Designing an antibody Fv against ubiquitin

The binder covers a surface of helices, strands and loops where lysine and arginine side chains lie among aromatic and other hydrophobic groups. The target is designated ubiquitin, although its sequence differs from the familiar human one.

Target sequence: MYINITVDLSRYQRKTLDLRVSDRQPVKQLIRTVWTIAGIQKAPRSGYWVRVENKEQMIRGFDILGDKRISDGDKLTVL

Starting antibody Fv: VH: QITLKESGPTLVKPTQTLTLTCTFSGFSVDEEGVELSWIRQPPGKALEWLASIAFSDTQIYNPSLKSRLTVTKDTSKNQVVLTMTNMDPVDTATYYCARLLFNAFAYWGQGTLVTVSS VL: DIQMTQSPSSLSTSVGDRVTITCRASQDIYDNLAWYQQKPGKAPKLLIYDATSLHSGVASRFSGSGSGTDFTFTISSLQPEDVATYFCQQYFNGRSTFGQGTKLEIK

Folding the sequences together gives this model.
Amino acid sequence: MYINITVDLSRYQRKTLDLRVSDRQPVKQLIRTVWTIAGIQKAPRSGYWVRVENKEQMIRGFDILGDKRISDGDKLTVL
Amino acid sequence: QITLKESGPTLVKPTQTLTLTCTFSGFSVDEEGVELSWIRQPPGKALEWLASIAFSDTQIYNPSLKSRLTVTKDTSKNQVVLTMTNMDPVDTATYYCARLLFNAFAYWGQGTLVTVSS
Amino acid sequence: DIQMTQSPSSLSTSVGDRVTITCRASQDIYDNLAWYQQKPGKAPKLLIYDATSLHSGVASRFSGSGSGTDFTFTISSLQPEDVATYFCQQYFNGRSTFGQGTKLEIK
């Protein structure tokens, strides 16, 4: 299933991205996708941790988005 | 420079409770993304993950040992503490603390051998 | 829980030879696999993460491949200092399991 999410990259001095992505992908694949789009050269500082701001939830590189109930309108911050 | 060091008793009697402390430098246990784990290795055998604690205070335990394990953190001392109850000679192992990064244990302490013997 | 089956359990070969070690996961772990080197009396050293990514400071003769359930670790040309035990490790759902290890020796 495809979902519309917002990815906050301000910790890496980049614009917030609005993305339509498969909810069957792992978090670390989402991070790789946004790294490519934003042109970020350095590896993520936390490894693969992401905060879901509107749900007070933490997810990790191995988590599958849909299995963690990430859905339309969720706001994700890469740590 | 990131370092980790395990400390605690090297000899424990059966039924006693083991308490091990991991002291680390080069990062704070409350720093976002920090996750620390305890891993043991019996002599000549495979590594076995015991428990993890993350900056978010999330704790995860090996299900086969969960009733015997407690992991806590002390931010003021930059330490993580493992408690393991009801020790048995089969628990004789080198105990490591390690930092998880990119889904792998990138930094390890030197390990401490704990012998459980009467 | 996810089990890791590592093969072979031991290997004896010559300097300069290509070494191949395999791990199989009991279920799909995507690329959530790492390889470690451990010498006697020492903590493990991370060599490879995310199945194929070489960790910083690790020699280029070490490599990893595979995804899903079948993973391979390769030393392209064995050196004397590579005598060690090698382990795979999975990390999924916050839990880790390790392969039983491959003891590598030189003839």
């Amino acid at each position: 299933m495809y979902i519309n999410i917002t990815v906050d990259l301000s910790r890496y001095q980049r614009k917030t991205l609005d993305l339509r992505v498969s909810d069957r992908q792992p978090v670390k694949q989402l991070i790789r996708t946004v790294w490519t789009i934003a042109g970020i050269q350095k590896a993520p500082r936390s490894g693969y941790w992401v905060r879901v701001e509107n749900k007070e939830q933490m997810i990790r590189g191995f988590d599958i988005l849909g299995d963690k109930r990430i859905s339309d309108g969720d706001k994700l911050t890469v740590l | 420079q990131i370092t980790l060091k395990e400390s605690g008793p090297t000899l424990v009697k059966p039924t006693q409770t083991l308490t091990l402390t991991c002291t680390f430098s080069g990062f704070s246990v409350d720093e976002e993304g920090v996750e620390l784990s305890w891993i043991r290795q019996p002599p000549g055998k495979a590594l076995e993950w015991l428990a993890s604690i993350a900056f978010s205070d999330t704790q995860i335990y090996n299900p086969s040992l969960k009733s015997r394990l407690t992991v806590t953190k002390d931010t003021s001392k930059n330490q993580v503490v493992l408690t393991m109850t009801n020790m048995d000679p089969v628990d004789t192992a080198t105990y490591y603390c390690a930092r998880l990064l990119f889904n792998a244990f990138a930094y390890w302490g030197q390990g401490t051998l704990v012998t459980v013997s009467s | 829980d996810i089990q890791m089956t590592q093969s072979p359990s031991s290997l004896s070969t010559s300097v300069g030879d290509r070494v191949t070690i395999t791990c199989r996961a009991s279920q799909d772990i995507y690329d959530n696999l790492a390889w470690y080197q451990q010498k006697p009396g020492k903590a493990p050293k991370l060599l490879i993460y995310d199945a194929t990514s070489l960790h910083s400071g690790v020699a280029s003769r070490f490599s990893g491949s595979g995804s899903g359930t079948d993973f391979t670790f390769t030393i392209s040309s064995l050196q004397p200092e590579d005598v060690a035990t090698y382990f795979c490790q999975q990390y999924f759902n916050g839990r880790s399991t390790f392969g039983q290890g491959t003891k590598l020796e030189i003839k």

All structures, and all verdicts on whether binding rises, falls or holds, are computed rather than measured. Numbering runs sequentially along each chain. Binder residues are marked heavy or light, and the others belong to the target. Each variant is built on and compared with the reference, the best design so far.

1. Light N93, in CDR-L3, only grazes target F62. Does light N93R make the binder stick better? Result: Yes, predicted binding improves, and this variant becomes the reference. The arginine forms a salt bridge with D67 on a target helix. That pairing probably outweighs the contacts that light Y91 and light F92 lose.

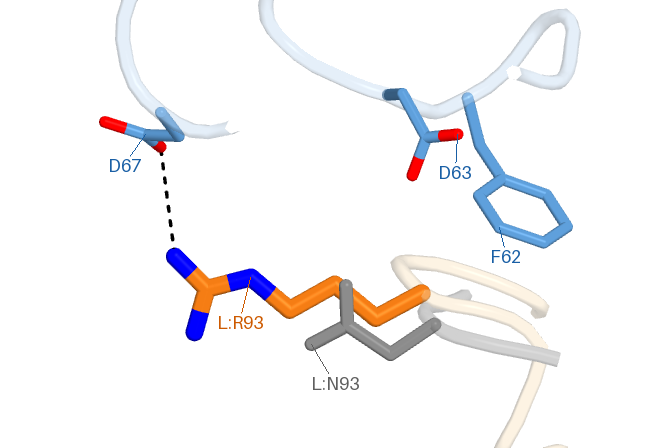
Light N93R near target F62, D63 and D67, with the old side chain gray, the new one orange and target residues blue. Only one of the repeated predictions is pictured each time, with dashes for its possible hydrogen bonds; the description keeps to bonds found in a majority of the models.

2. Light N32, in CDR-L1, hydrogen-bonds to target K28 and rests against F62. Does light N32F strengthen binding? Result: Yes, modelled binding strengthens, and the mutation is kept. The ring contacts P26, K28, G61 and F62, suggesting that broad nonpolar packing is worth more here than the hydrogen bond.

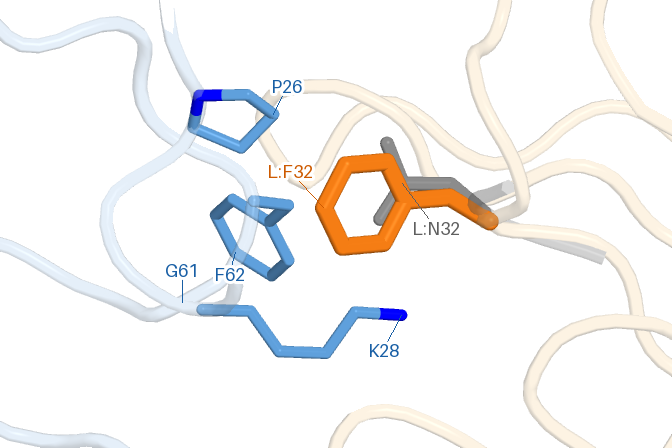
Light N32F with target P26, K28, G61 and F62.

3. Heavy E32, in CDR-H1, pairs with target R11. Light F32 covers the patch around P26, while light R93 pairs with D67 and shares a backbone hydrogen bond with F62. Is a variant with heavy E32V, light F32V and light R93I likely to gain or lose affinity? Result: It is predicted to lose a great deal. No reliable bound arrangement emerges. Removing charges and a ring together may explain this, but their effects cannot be separated.

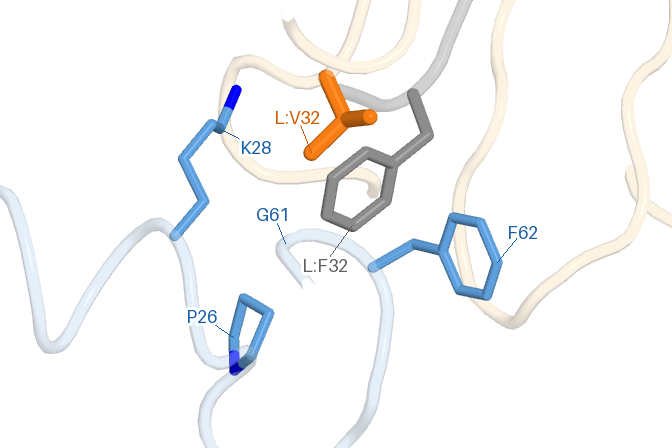
Light F32V with target P26, K28, G61 and F62.

4. Light F92, in CDR-L3, lies against target I64. Does light F92Y improve the binder's hold? Result: No, predicted binding worsens. The tyrosine still meets I64, but light Y30 loses that contact and heavy F55 leaves L79. Hydrogen bonds also appear elsewhere, so the contacts give no clear explanation.

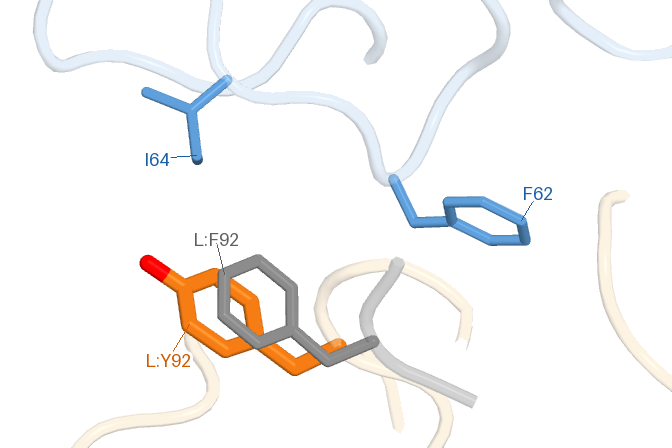
Light F92Y with target F62 and I64.

5. Heavy F55, in CDR-H2, sits against target W49, M58 and L79. Does heavy F55Y strengthen binding? Result: No, computed binding gets weaker. The tyrosine keeps only W49, perhaps because its polar hydroxyl fits poorly in this hydrophobic cluster.

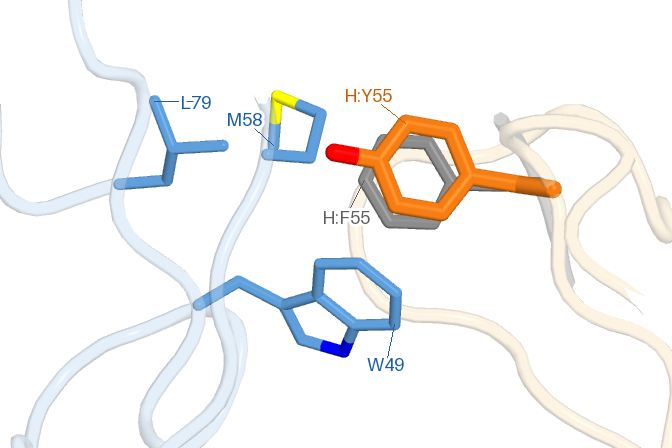
Heavy F55Y with target W49, M58 and L79.

6. Heavy L101, in CDR-H3, has no lasting contact with the target. Is heavy L101Y likely to gain or lose affinity? Result: Likely neither; predicted affinity holds, and the reference stays. The tyrosine also finds no regular partner, which probably explains why the swap matters so little.

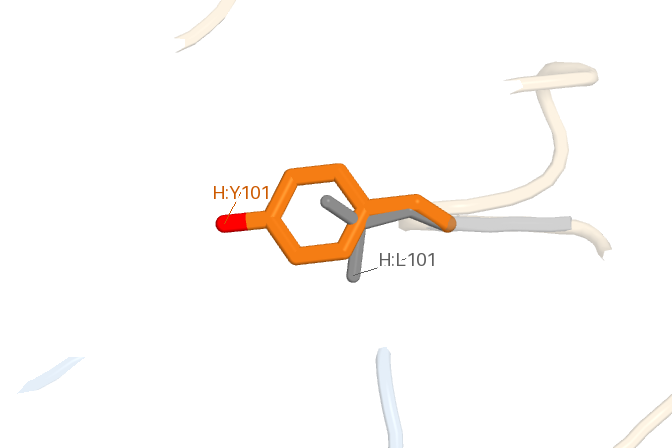
Heavy L101Y, with no target residue close enough to draw.

7. Light D50, in CDR-L2, forms salt bridges with target K28 and R32. Does light D50A make the binder stick better? Result: No, predicted binding is far worse. The variant cannot be placed on the target with confidence. As the only mutation, it points to a strong need for the carboxylate opposite these positive helix residues.

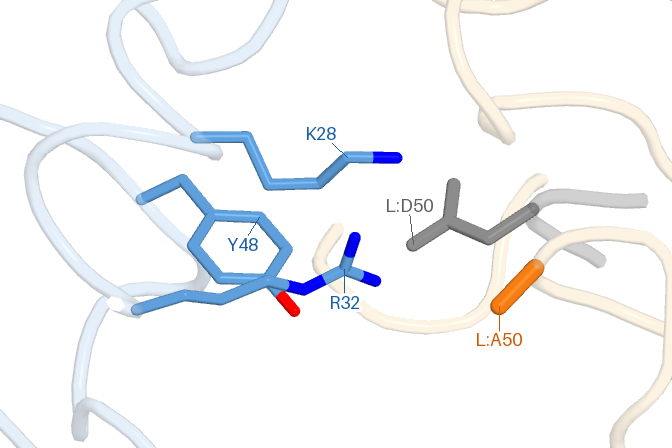
Light D50A laid onto the reference pose, with target K28, R32 and Y48.

8. Light D31, in CDR-L1, also pairs with target K28 and R32. Does light D31W strengthen binding? Result: No, modelled binding gets much weaker. The tryptophan leans on Q29 and R32, the position's salt bridges vanish, and heavy F102 loses A43, G47 and Y48. Bulk appears to be a poor substitute for charge here.

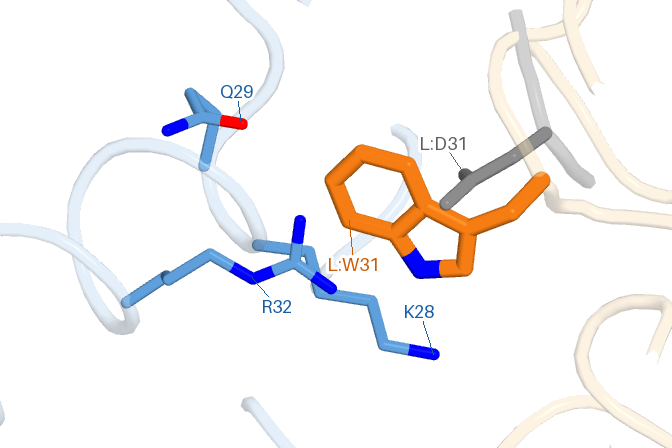
Light D31W with target K28, Q29 and R32.

9. Light Y30, in CDR-L1, touches target P26 and I64. Would light Y30I raise or lower affinity? Result: Likely neither; computed affinity is about the same, and the mutation is not kept. Isoleucine retains P26 but gives up I64, suggesting that the aromatic ring is dispensable.

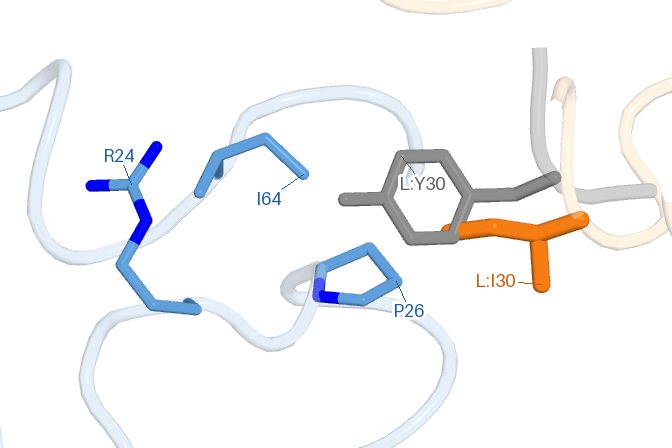
Light Y30I with target R24, P26 and I64.

10. Light Y30 and light F32 both meet target P26, and light R93 engages F62 and D67. Do light Y30S, light F32S and light R93T improve binding together? Result: No, predicted binding is far worse. Light S30 has no stable contact, light S32 hydrogen-bonds to K28, and light T93 only brushes F62. The combined loss of packing and the D67 salt bridge is a plausible cause.

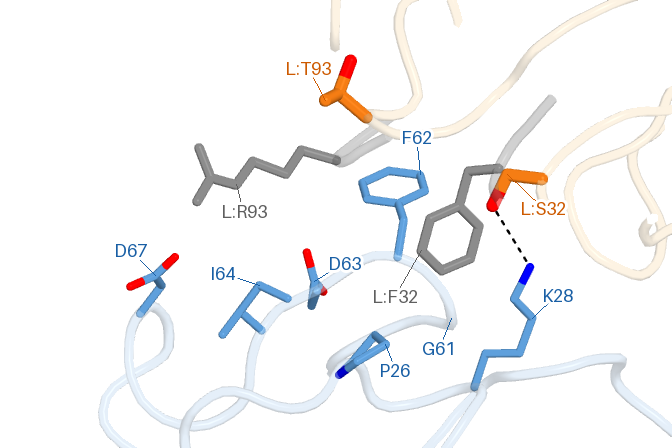
Light F32S and light R93T with target P26, K28, G61, F62, D63, I64 and D67.

11. Heavy I60, in CDR-H2, skims target R60, light G94 skims F62, and light R93 pairs with D67. Do heavy I60T, light R93K and light G94R strengthen binding? Result: No, binding is predicted to weaken greatly. There is no dependable model of the complex, so the cause is unclear. Keeping a positive charge at light position 93 is not enough in this combination.

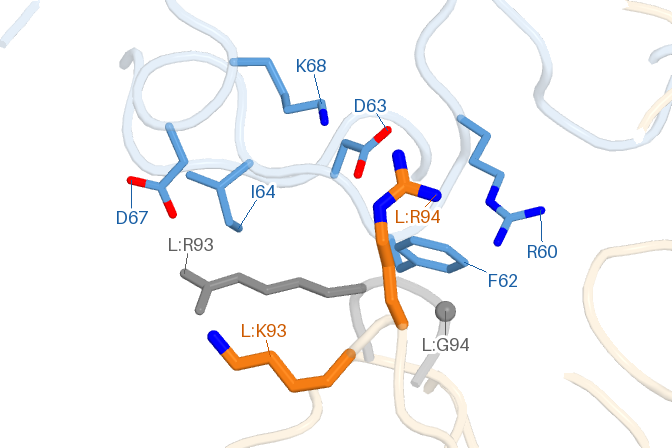
Light G94R and light R93K with target R60, F62, D63, I64, D67 and K68.

12. Heavy E32 pairs with target R11, light D31 pairs with K28 and R32, and light Y91 scarcely reaches F62. Would heavy E32N, light D31L and light Y91Q bring a gain or loss of affinity? Result: A large loss is predicted. The variant finds no convincing placement, plausibly because two acids facing positive target residues are gone, though no single mutation can be blamed.

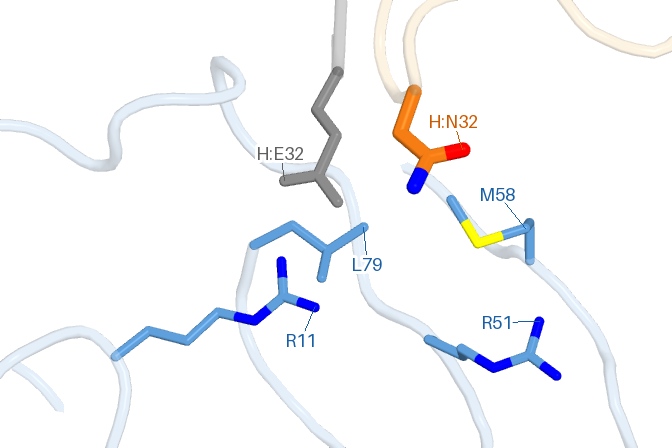
Heavy E32N with target R11, R51, M58 and L79.

13. Heavy G33 lightly touches target S46 and W49, heavy F55 covers W49, M58 and L79, and light R93 pairs with D67. Do heavy G33L, heavy F55W and light R93E make the binder stick better? Result: No, modelled binding is far worse. Heavy L33 reaches R45, W49 and L79, and heavy W55 keeps the old ring's partners. However, light E93 puts negative charge beside D67, and heavy F102 loses A43 and G47. Repulsion and crowding may both contribute.

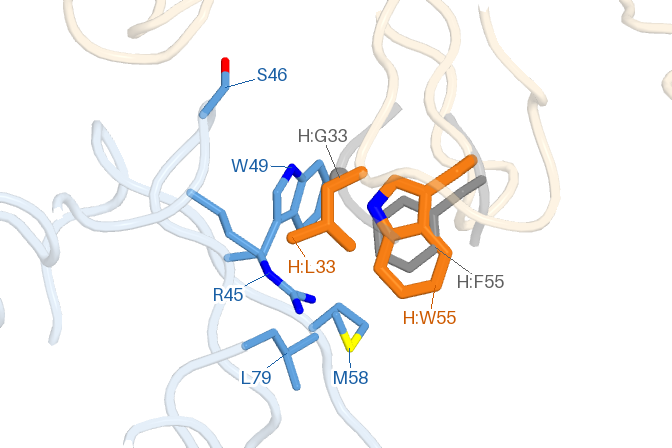
Heavy F55W and heavy G33L with target R45, S46, W49, M58 and L79.

14. Heavy N103, in CDR-H3, rests on target F62, light Y30 on P26 and I64, and light F92 on I64. Do heavy N103D, light Y30S and light F92Y strengthen binding? Result: Yes, predicted binding strengthens, and all three enter the reference. Heavy D103 stays against F62, hydrogen-bonds to its backbone and forms a salt bridge with R60. Neither new light residue makes a steady contact, so the aspartate is a plausible source of the gain, although it is not tested alone.

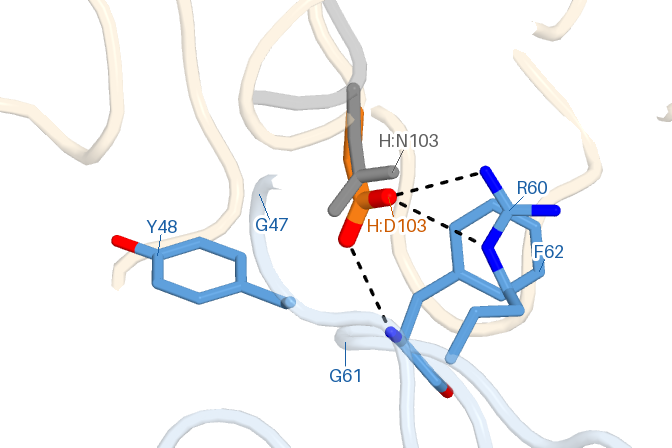
Heavy N103D with target G47, Y48, R60, G61 and F62.

15. Heavy F102, in CDR-H3, lies along target P44, G47 and Y48. Light R93 now touches I64 and pairs with D67, despite the like charge of R24 nearby, and light G94 grazes F62. Are heavy F102N, light R93H and light G94I likely to raise or lower affinity? Result: Computed affinity falls sharply. Light I94 settles against F62, but heavy N102 and light H93 make only glancing contacts, and heavy D103 switches from R60 to K28. Losing both the ring's packing and the D67 pairing probably matters.

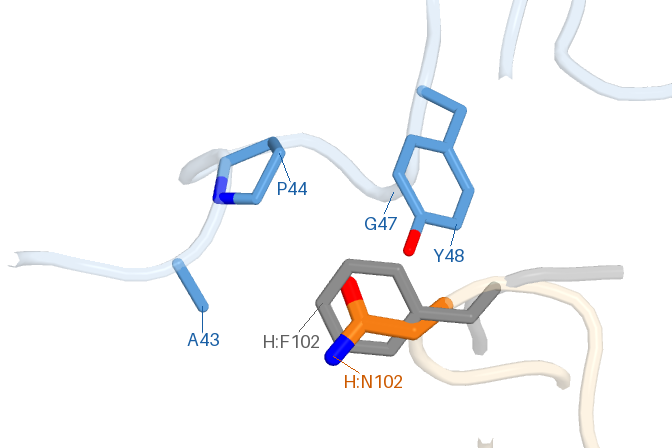
Heavy F102N with target A43, P44, G47 and Y48.

16. Light R93 contacts target I64 and D67. Does light R93Y alone improve the binder's hold? Result: No, predicted binding worsens. The tyrosine merely brushes F62, I64 and D67. With contacts elsewhere unchanged, the arginine's salt bridge and packing appear to outweigh any repulsion from R24.

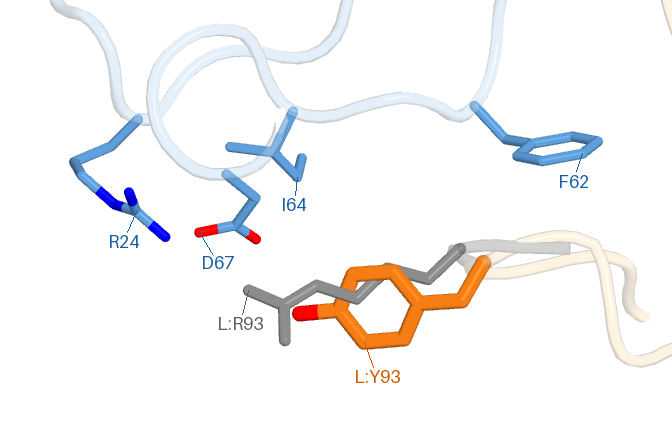
Light R93Y with target R24, F62, I64 and D67.

17. Heavy S56, in CDR-H2, touches target M58, heavy D103 engages R60 and F62, and light R93 meets I64 and D67. Do heavy S56T, heavy D103E and light R93F strengthen binding? Result: No, modelled binding gets weaker. Heavy T56 keeps M58, while heavy E103 keeps the R60 salt bridge and hydrogen-bonds to the backbone of G61 and F62. Light F93 rests on F62 but cannot pair with D67, a possible cause that this combination does not isolate.

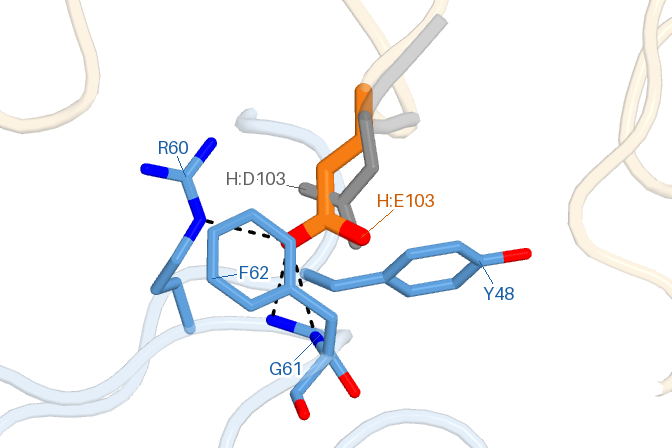
Heavy D103E with target Y48, R60, G61 and F62.

The best design is variant 14, which carries heavy N103D and light Y30S, N32F, F92Y and N93R. It is predicted to bind far better than the start, and its interface is modelled with confidence.

Final design: VH: QITLKESGPTLVKPTQTLTLTCTFSGFSVDEEGVELSWIRQPPGKALEWLASIAFSDTQIYNPSLKSRLTVTKDTSKNQVVLTMTNMDPVDTATYYCARLLFDAFAYWGQGTLVTVSS VL: DIQMTQSPSSLSTSVGDRVTITCRASQDISDFLAWYQQKPGKAPKLLIYDATSLHSGVASRFSGSGSGTDFTFTISSLQPEDVATYFCQQYYRGRSTFGQGTKLEIK

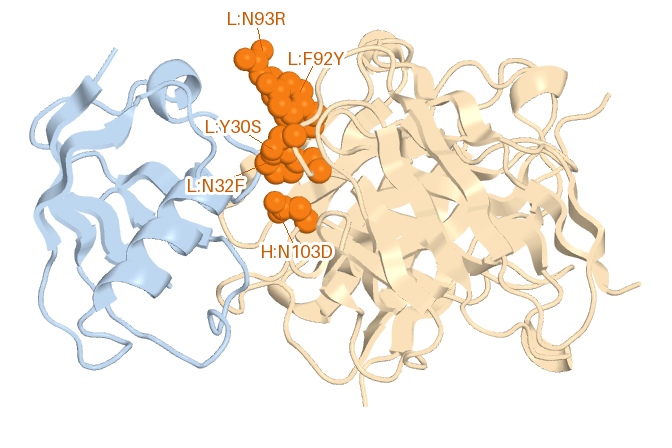
The whole final complex, with the target pale blue, the binder pale orange and side chains that differ from the start as orange spheres.

The predictions favor a binder that complements this target's charges. Single mutations support aspartates at light 31 and light 50, facing K28 and R32, and arginine at light 93, facing D67. Heavy D103 and heavy E35 pair with R60, and heavy E32 with R11, although their individual contributions are untested.

They also favor phenylalanine at light 32, against P26, K28, G61 and F62, and at heavy 55, against W49, M58 and L79. Less direct evidence supports heavy F102 along the loop from P44 to Y48. Light 30 and heavy 101 appear more tolerant. The changes to avoid are removing the acids opposite K28 and R32, replacing the arginine beside D67, and trading the well-packed rings for small side chains. Even adding a hydroxyl, on its own, lowers predicted binding at heavy 55 and light 92.